# Mutating a minibinder against a peptidyl-prolyl cis-trans isomerase

Target sequence: MRNAQKGDTVLIKFTCSFDDGSEITTTGEKEPLELTIGEGKLIDCFEQSLIGMSEGQQKTIHLRPEQVVGERRPELISELPLHVLPEQDEDLEVGSRVMVKDNNGNDVKATVTRLTDQNVTIDANHPLAGEALTFDVELIEFAYFLCK

Starting binder: QRLEDAFSDSDFRAAEVLLAAAGFDPDDEDNALSDKKWALLLLLSGPYFRDVFRDGKRRFADDPEVAAQDPSDPPEVSRYLREYLRERRAERQ

Computed backbone of the complex, before any changes:
């Protein structure tokens, strides 16, 4: 019985689920993901979870918001006069992504959450702020000669 | 000549699998991933997309609209990512 180690190339199937039940998944006869453990192409906690898995083994990993990008921060929500936003390619609406400057002058992406004739409310939180994630992973097989 | 071309083919395959897992269809121009799904793909597996984005931007460097796009911005990436994926798929066929 072979156990996955750093440097192994494996085929995996996974499902990553959000709190709202939406998901990213390779299940249902979709193609598995081929990866080499330790290359740093996947987030570290996910790669580390593969170490020690054998063929056909399944594992569930739960990440709390602080292990993802953190909780939502109310101070990142601002109301601005509409005309201070940079010129956009399209008309603004709720859900639009805009570029604004933070207190240090750095460009920051934000989402329009409210829009009036004179003002716009923007939310500069990361899209995953406040999200917990659940990963279900299955190691399908080790790739021997196909990766070279 | 760069070794990146050989690794880009492997990264291209992984990126295709990840995009399909998220429900992205490059042949459907009305098909777009939500900001949360894009953010998750980039958080989980950003390096696969960084190499694909770099290679795609290099291949379409003669198109000023594509050349000016910011590959770290998921909405901008969606526009030329669709073209890039179609081109790479046609090249492999």
């Amino acid at each position: 019985m072979r156990n996955a180690q750093k440097g192994d190339t494996v085929l995996i199937k996974f499902t990553c689920s959000f709190d709202d039940g939406s998901e990213i998944t390779t299940t249902g006869e979709k193609e598995p993901l081929e990866l080499t453990i330790g290359e740093g192409k996947l987030i570290d906690c996910f790669e580390q979870s593969l170490i020690g898995m054998s063929e056909g083994q399944q594992k569930t990993i739960h990440l709390r918001p602080e292990q993802v990008v953190g909780e939502r921060r109310p101070e990142l929500i601002s109301e601005l006069p509409l005309h201070v936003l940079p010129e956009q390619d399209e008309d603004l609406e709720v859900g639009s992504r805009v570029m604004v400057k933070d207190n240090n002058g750095n460009d920051v992406k934000a989402t329009v959450t409210r829009l009036t004739d004179q003002n716009v409310t923007i939310d500069a939180n990361h899209p995953l702020a406040g999200e917990a994630l659940t990963f279900d992973v299955e190691l399908i097989e080790f790739a021997y000669f196909l990766c070279k | 000549q760069r070794l990146e071309d050989a690794f880009s083919d492997s990264d291209f395959r992984a990126a295709e699998v990840l995009l399909a897992a998220a429900g992205f269809d490059p042949d459907d121009e009305d098909n777009a991933l939500s900001d949360k799904k894009w953010a998750l793909l980039l958080l989980l597996s950003g390096p696969y997309f960084r190499d694909v984005f770099r290679d795609g931007k290099r291949r379409f460097a003669d198109d000023p609209e594509v050349a000016a796009q910011d590959p770290s911005d998921p909405p901008e990436v969606s526009r030329y990512l669709r073209e890039y994926l179609r081109e790479r798929r046609a090249e492999r066929q």

All structures and outcomes here are computed predictions, not laboratory measurements.

## Round 1: Asp11→Trp and Ala14→Met

Do these mutations in the binder's first helix favour binding or disfavour it? They are predicted to disfavour it, so the starting design remains the current lead.

Met14 reaches target Leu33 and Lys41, where alanine only grazed Leu33. But uncharged Trp11 gives up the salt bridge to target Lys41, and several second-helix contacts disappear. These losses may outweigh the gain.

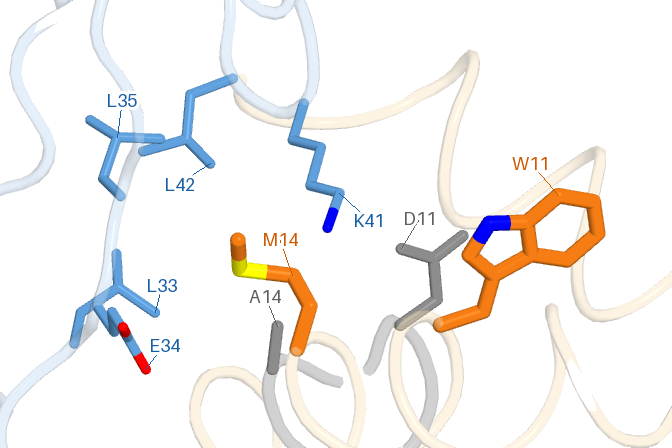
Ala14→Met and Asp11→Trp near target Leu33 and Lys41, with old side chains gray, new ones orange and target residues blue. Throughout, dashed lines are the polar contacts of just the one model drawn; a bond that most other predictions lack is treated as absent in the text.

## Round 2: Ala39→Val and Ser45→His

Would you say these second-helix mutations help or hinder binding? They are predicted to hinder it greatly, and are dropped.

No reliable complex emerges. Ala39 rests against target Pro127 and Leu128, where branched valine may fit poorly, though replacing Ser45, at the edge of target Lys41 and Leu42, could also matter.

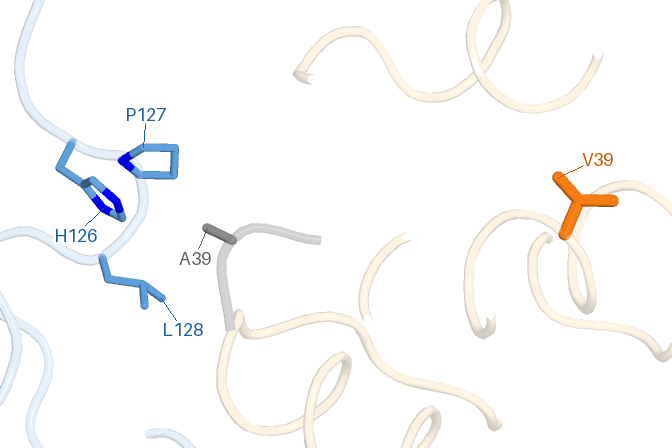
Ala39→Val overlaid on the earlier pose, by target Pro127 and Leu128.

## Round 3: Leu18→Lys, Ala21→Leu and Ala22→Tyr

Does this first-helix trio make the binder less effective? Yes, far less by prediction, and it is discarded.

The model finds no convincing placement. Lysine would bring a charge to target Phe14 and Leu33, Leu18's hydrophobic partners. Larger side chains might also disrupt the backbone hydrogen bond between binder Ala21 and target Thr25.

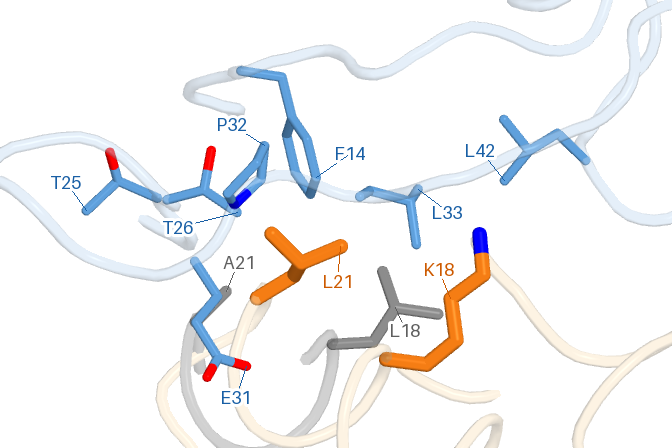
Ala21→Leu and Leu18→Lys overlaid on the earlier pose, by target Phe14, Thr25 and Leu33.

## Round 4: Asp35→Ser and Ser45→Trp

Where does this variant land relative to the current lead? About on par in predicted binding, so the lead stays.

Ser35 forfeits the salt bridge to target Arg97, while Trp45 reaches target Phe14, Leu33, Leu35, Leu42 and Phe46. The added hydrophobic contact may offset the lost charge pair.

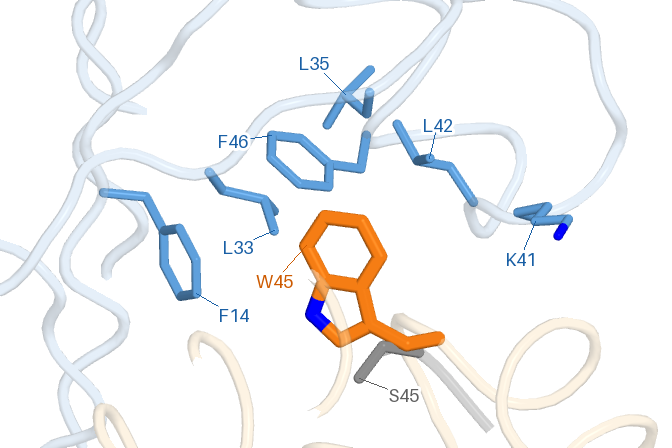
Ser45→Trp among target Phe14, Leu33, Leu35, Leu42 and Phe46.

## Round 5: Leu18→Phe, Ala39→Phe and Tyr48→Phe

What is the expected outcome of these phenylalanines? Probably diminished binding, and none is kept.

Phe18 adds target Leu42 to its partners and Phe39 adds His126. However, Phe48 loses target Leu42, and binder Asp35 loses its salt bridge to target Arg97. The new rings may shift the binder at other contacts' expense.

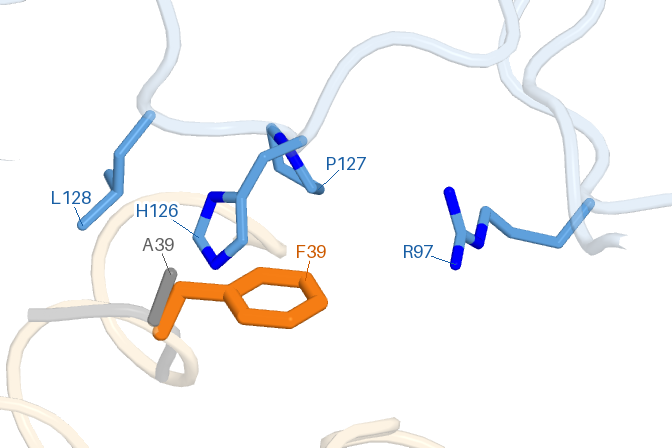
Ala39→Phe beside target His126, Pro127 and Leu128.

## Round 6: Ala39→Ile and Gly46→Glu

Is binding favoured or disfavoured by this second-helix pair? Strongly disfavoured in the model, so the lead holds.

Binder Gly46 only brushes target Lys41, and although glutamate could complement that charge, no dependable pose results. Isoleucine may sit badly against target Pro127 and Leu128, but the mutations' effects cannot be separated.

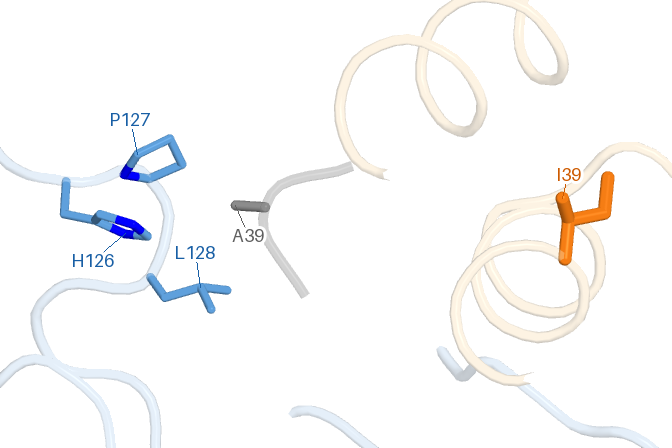
Ala39→Ile overlaid on the earlier pose, by target Pro127 and Leu128.

## Round 7: Tyr48→Trp and Asp73→Glu

Is the binder less effective with these substitutions? Yes, it is predicted to be, and both are dropped.

Trp48 keeps target Lys41 but loses Leu42. In a binder loop, Glu73 fails to retain aspartate's salt bridge to target Lys109, suggesting that geometry matters as well as charge.

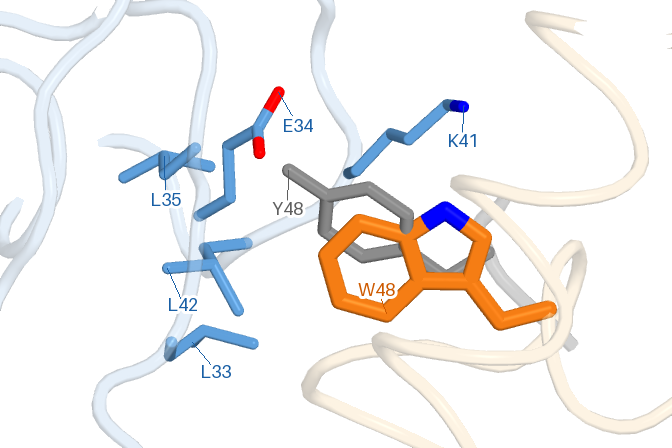
Tyr48→Trp near target Lys41 and Leu42.

## Round 8: Ala39→Leu and Leu44→Phe

How does this variant compare with the current lead? Its predicted binding falls far below, and it is set aside.

Binder Leu44 touches target Phe135 and forms a backbone hydrogen bond with Ile43. Phenylalanine preserves that hydrophobic character, yet the complex becomes uncertain. The recurring replacement of Ala39 is a suspect.

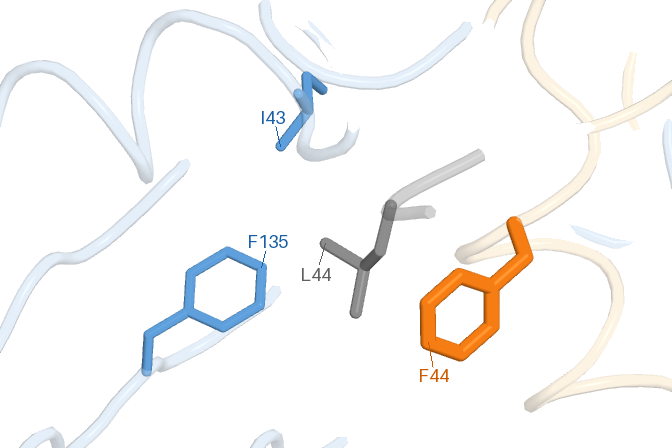
Leu44→Phe overlaid on the earlier pose, by target Ile43 and Phe135.

## Round 9: Lys36→Gln, Ala39→Asn and Leu40→Trp

What should we expect from this second-helix trio? Probably much weaker binding, so the lead is unchanged.

No trustworthy pose remains. Glutamine cannot reproduce Lys36's salt bridges to target Asp20 and Glu131, and Asn39 brings polarity to a nonpolar contact. Tryptophan may overfill Leu40's pocket among target Cys16, Phe18, Ile24, Leu128 and Leu133.

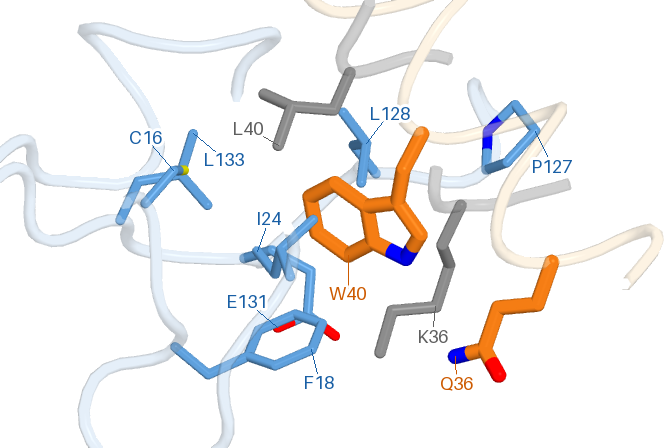
Leu40→Trp and Lys36→Gln near target Cys16, Phe18 and Glu131.

## Round 10: Arg13→Ile, Leu40→Tyr and Asp73→Glu

Do these mutations work for binding or against it? Heavily against it, by prediction, and none survives.

The binder has no settled placement. Isoleucine removes the charge pairing first-helix Arg13 with target Glu31, while Tyr40 may be too bulky and polar for its hydrophobic pocket. Glu73 could contribute too.

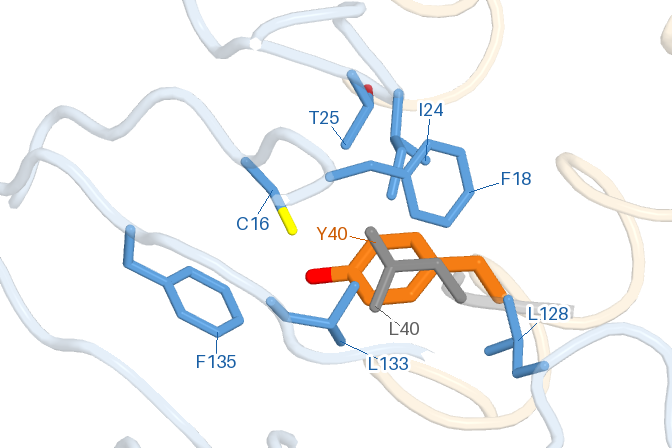
Leu40→Tyr among target Cys16, Phe18, Ile24 and Leu133.

## Round 11: Ala39→Asn, Leu44→Ala and Tyr48→Lys

Does this combination render the binder less effective? Yes, much less in the model, and it is discarded.

With no reliable pose, reasons are tentative. Ala44 would withdraw hydrophobic bulk from target Phe135, Lys48 might repel target Lys41, and Asn39 again faces nonpolar neighbours.

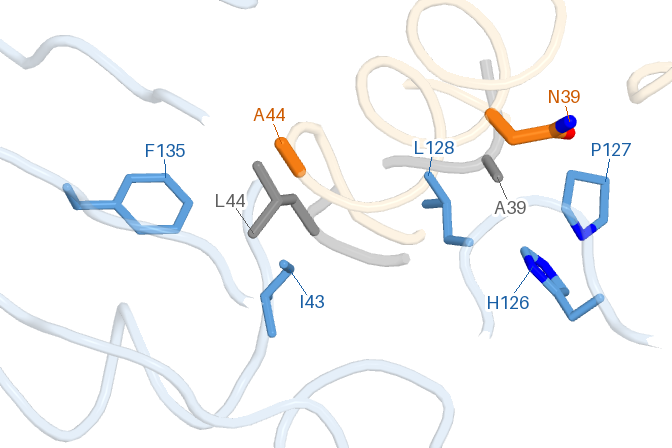
Leu44→Ala and Ala39→Asn near target Phe135, Pro127 and Leu128.

## Round 12: Leu43→Phe and Leu44→Phe

Where does this second-helix pair land against the current lead? Above it in predicted binding, and both mutations carry forward.

Binder Phe43 keeps target Ile43 and Leu128 and adds Leu63, Val68 and Leu133. Phe44 keeps its backbone hydrogen bond and extends from target Phe135 to Phe14, Leu42, Ile43 and Phe46. Together the rings plausibly fill this hydrophobic surface better. Meanwhile, binder Ala21 switches its backbone hydrogen bond from target Thr25 to Thr26.

Phe44 also appeared in round 8, so that setback probably reflects Leu39 or the combination.

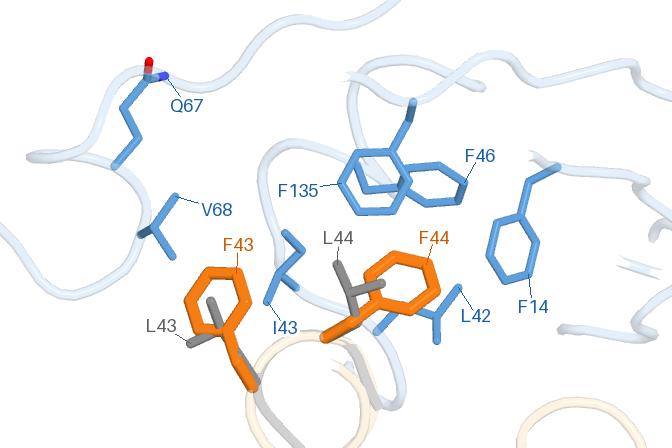
Leu44→Phe and Leu43→Phe among target Phe14, Ile43, Phe46, Val68 and Phe135.

## Round 13: Ala22→Lys and Ser45→Ala

What binding outcome is expected here? Probably a steep decline, so the round 12 design stays.

No credible complex forms, although binder Ala22 only skims target Thr25, and Ser45 only skims Lys41 and Leu42. Such faint contacts do not explain the result.

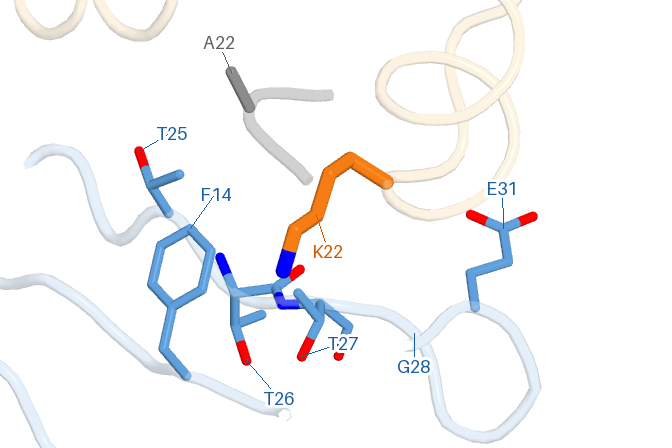
Ala22→Lys overlaid on the earlier pose, by target Thr25 and Thr26.

## Round 14: Leu18→Ala and Leu40→Ala

Does shortening these leucines favour or disfavour binding? It is predicted to disfavour it sharply, and both leucines stay.

Ala18 gains a backbone hydrogen bond to target Thr25 but loses Phe14 and Leu33. Ala40 trades target Cys16 and Leu133 for Ile24 and Leu128. Methyl groups probably leave these hydrophobic sites underfilled.

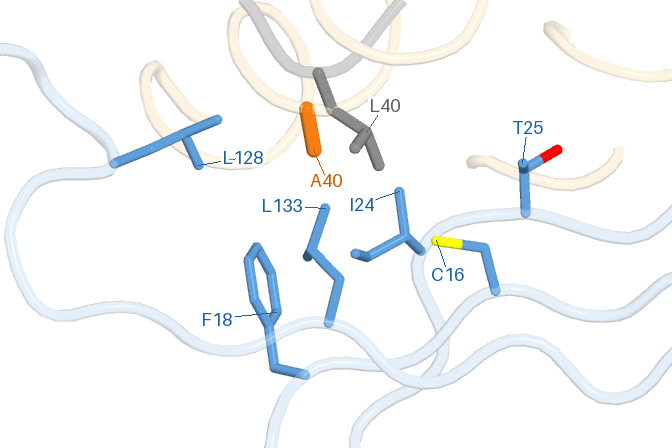
Leu40→Ala among target Cys16, Ile24, Leu128 and Leu133.

## Round 15: Phe44→Ile and Asp70→Tyr

Do these mutations leave the binder less effective? Yes, according to the prediction, so neither is kept.

Ile44 retains the backbone hydrogen bond and target Phe14 and Phe46, but no longer nestles against Leu42, Ile43 or Phe135. In the loop, Tyr70 loses aspartate's salt bridge to target Lys109. Either loss could matter.

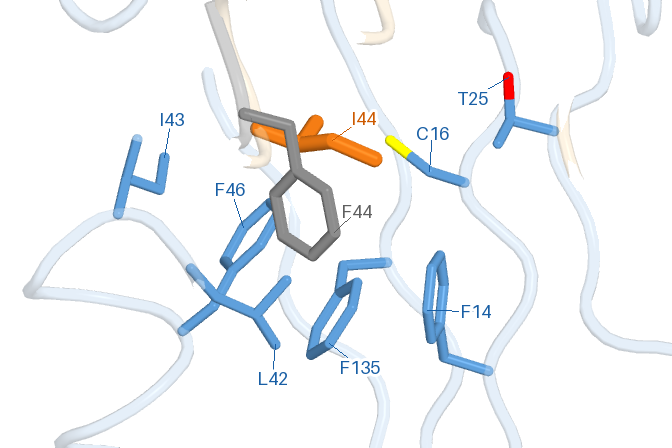
Phe44→Ile near target Phe14, Phe46 and Phe135.

## Round 16: Ala22→Tyr and Asp35→Leu

Where does this variant stand beside the current lead? Far below it in predicted binding, and it is dropped.

Its placement is unresolved. Leu35 cannot form a salt bridge with target Arg97, but round 4 absorbed that loss. Tyr22 near target Thr25 is another suspect, since every variant enlarging Ala22 fares badly.

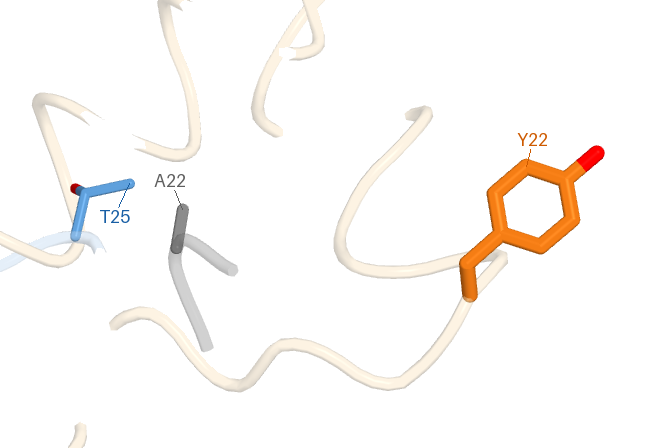
Ala22→Tyr overlaid on the earlier pose, by target Thr25.

## Round 17: Leu40→Val, Phe44→Leu and Tyr48→Leu

What is the expected effect of these smaller side chains? Probably unchanged binding, so the lead stands.

Leu44 keeps all of phenylalanine's partners, suggesting that a ring is optional there alongside binder Phe43. Val40 shifts to target Ile24 and Leu128, and Leu48 only grazes target Lys41, with no evident net cost.

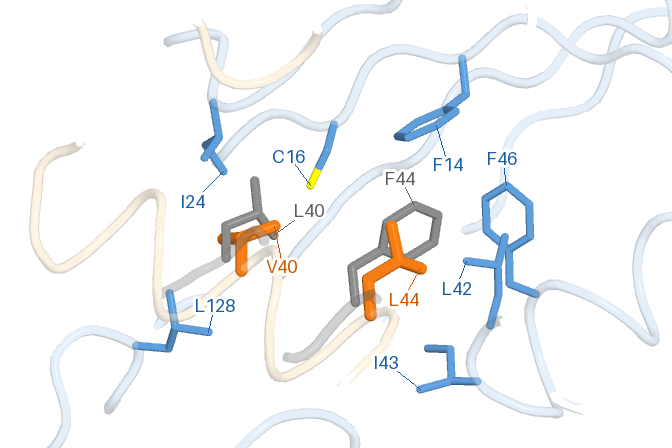
Phe44→Leu and Leu40→Val near target Phe14, Ile24, Phe46 and Leu128.

## Round 18: Ser10→Glu, Asn31→Ser and Val52→Leu

Do these mutations favour binding or disfavour it? They are predicted to favour it, and all carry forward.

Positions 10 (first helix), 31 (loop) and 52 (second helix) make no steady target contact before or after, so contacts leave the gain unexplained. Glutamate and leucine suit helices and might steady the fold.

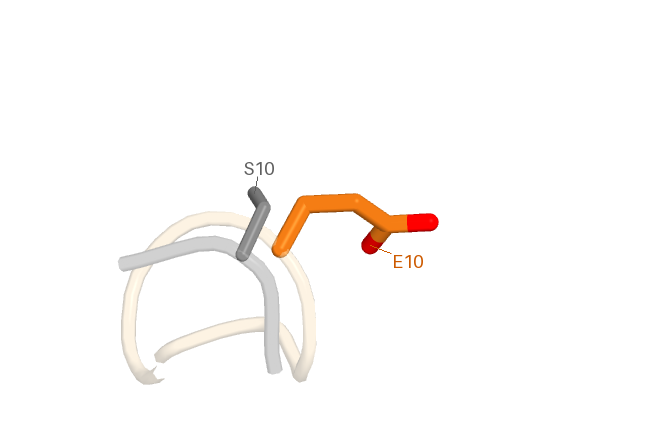
Ser10→Glu, with no target residue close enough to draw.

## What this target wants from a binder

The best design combines the mutations of rounds 12 and 18. It has a confidently modelled interface and far better predicted binding than the start.

Final binder: QRLEDAFSDEDFRAAEVLLAAAGFDPDDEDSALSDKKWALLLFFSGPYFRDLFRDGKRRFADDPEVAAQDPSDPPEVSRYLREYLRERRAERQ

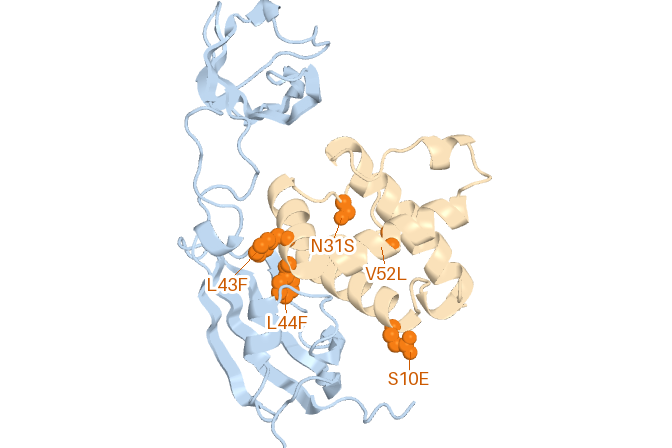
The final complex, with the target pale blue, the binder pale orange and side chains changed from the start as orange spheres.

The predictions favour a hydrophobic core on the binder's second helix. Phe43 reaches target Ile43, Leu63, Val68 and Leu133, while phenylalanine or leucine at 44 covers target Phe14, Phe46 and Phe135. Position 40 suits a medium aliphatic side chain, leucine or perhaps valine. On the first helix, Leu18 covers target Phe14 and Leu33, and Ala21 hydrogen-bonds to the target backbone.

Around this core, binder Asp11 and Asp51 pair with target Lys41, Asp35 with Arg97, and Lys36 with Glu131. Binder Tyr48 lies against target Lys41 and Leu42.

The predictions argue against replacing binder Ala39, enlarging Ala21 or Ala22, putting lysine or alanine at 18, and using an aromatic residue or alanine at 40. Because every round combines mutations, these preferences remain inferences about individual positions.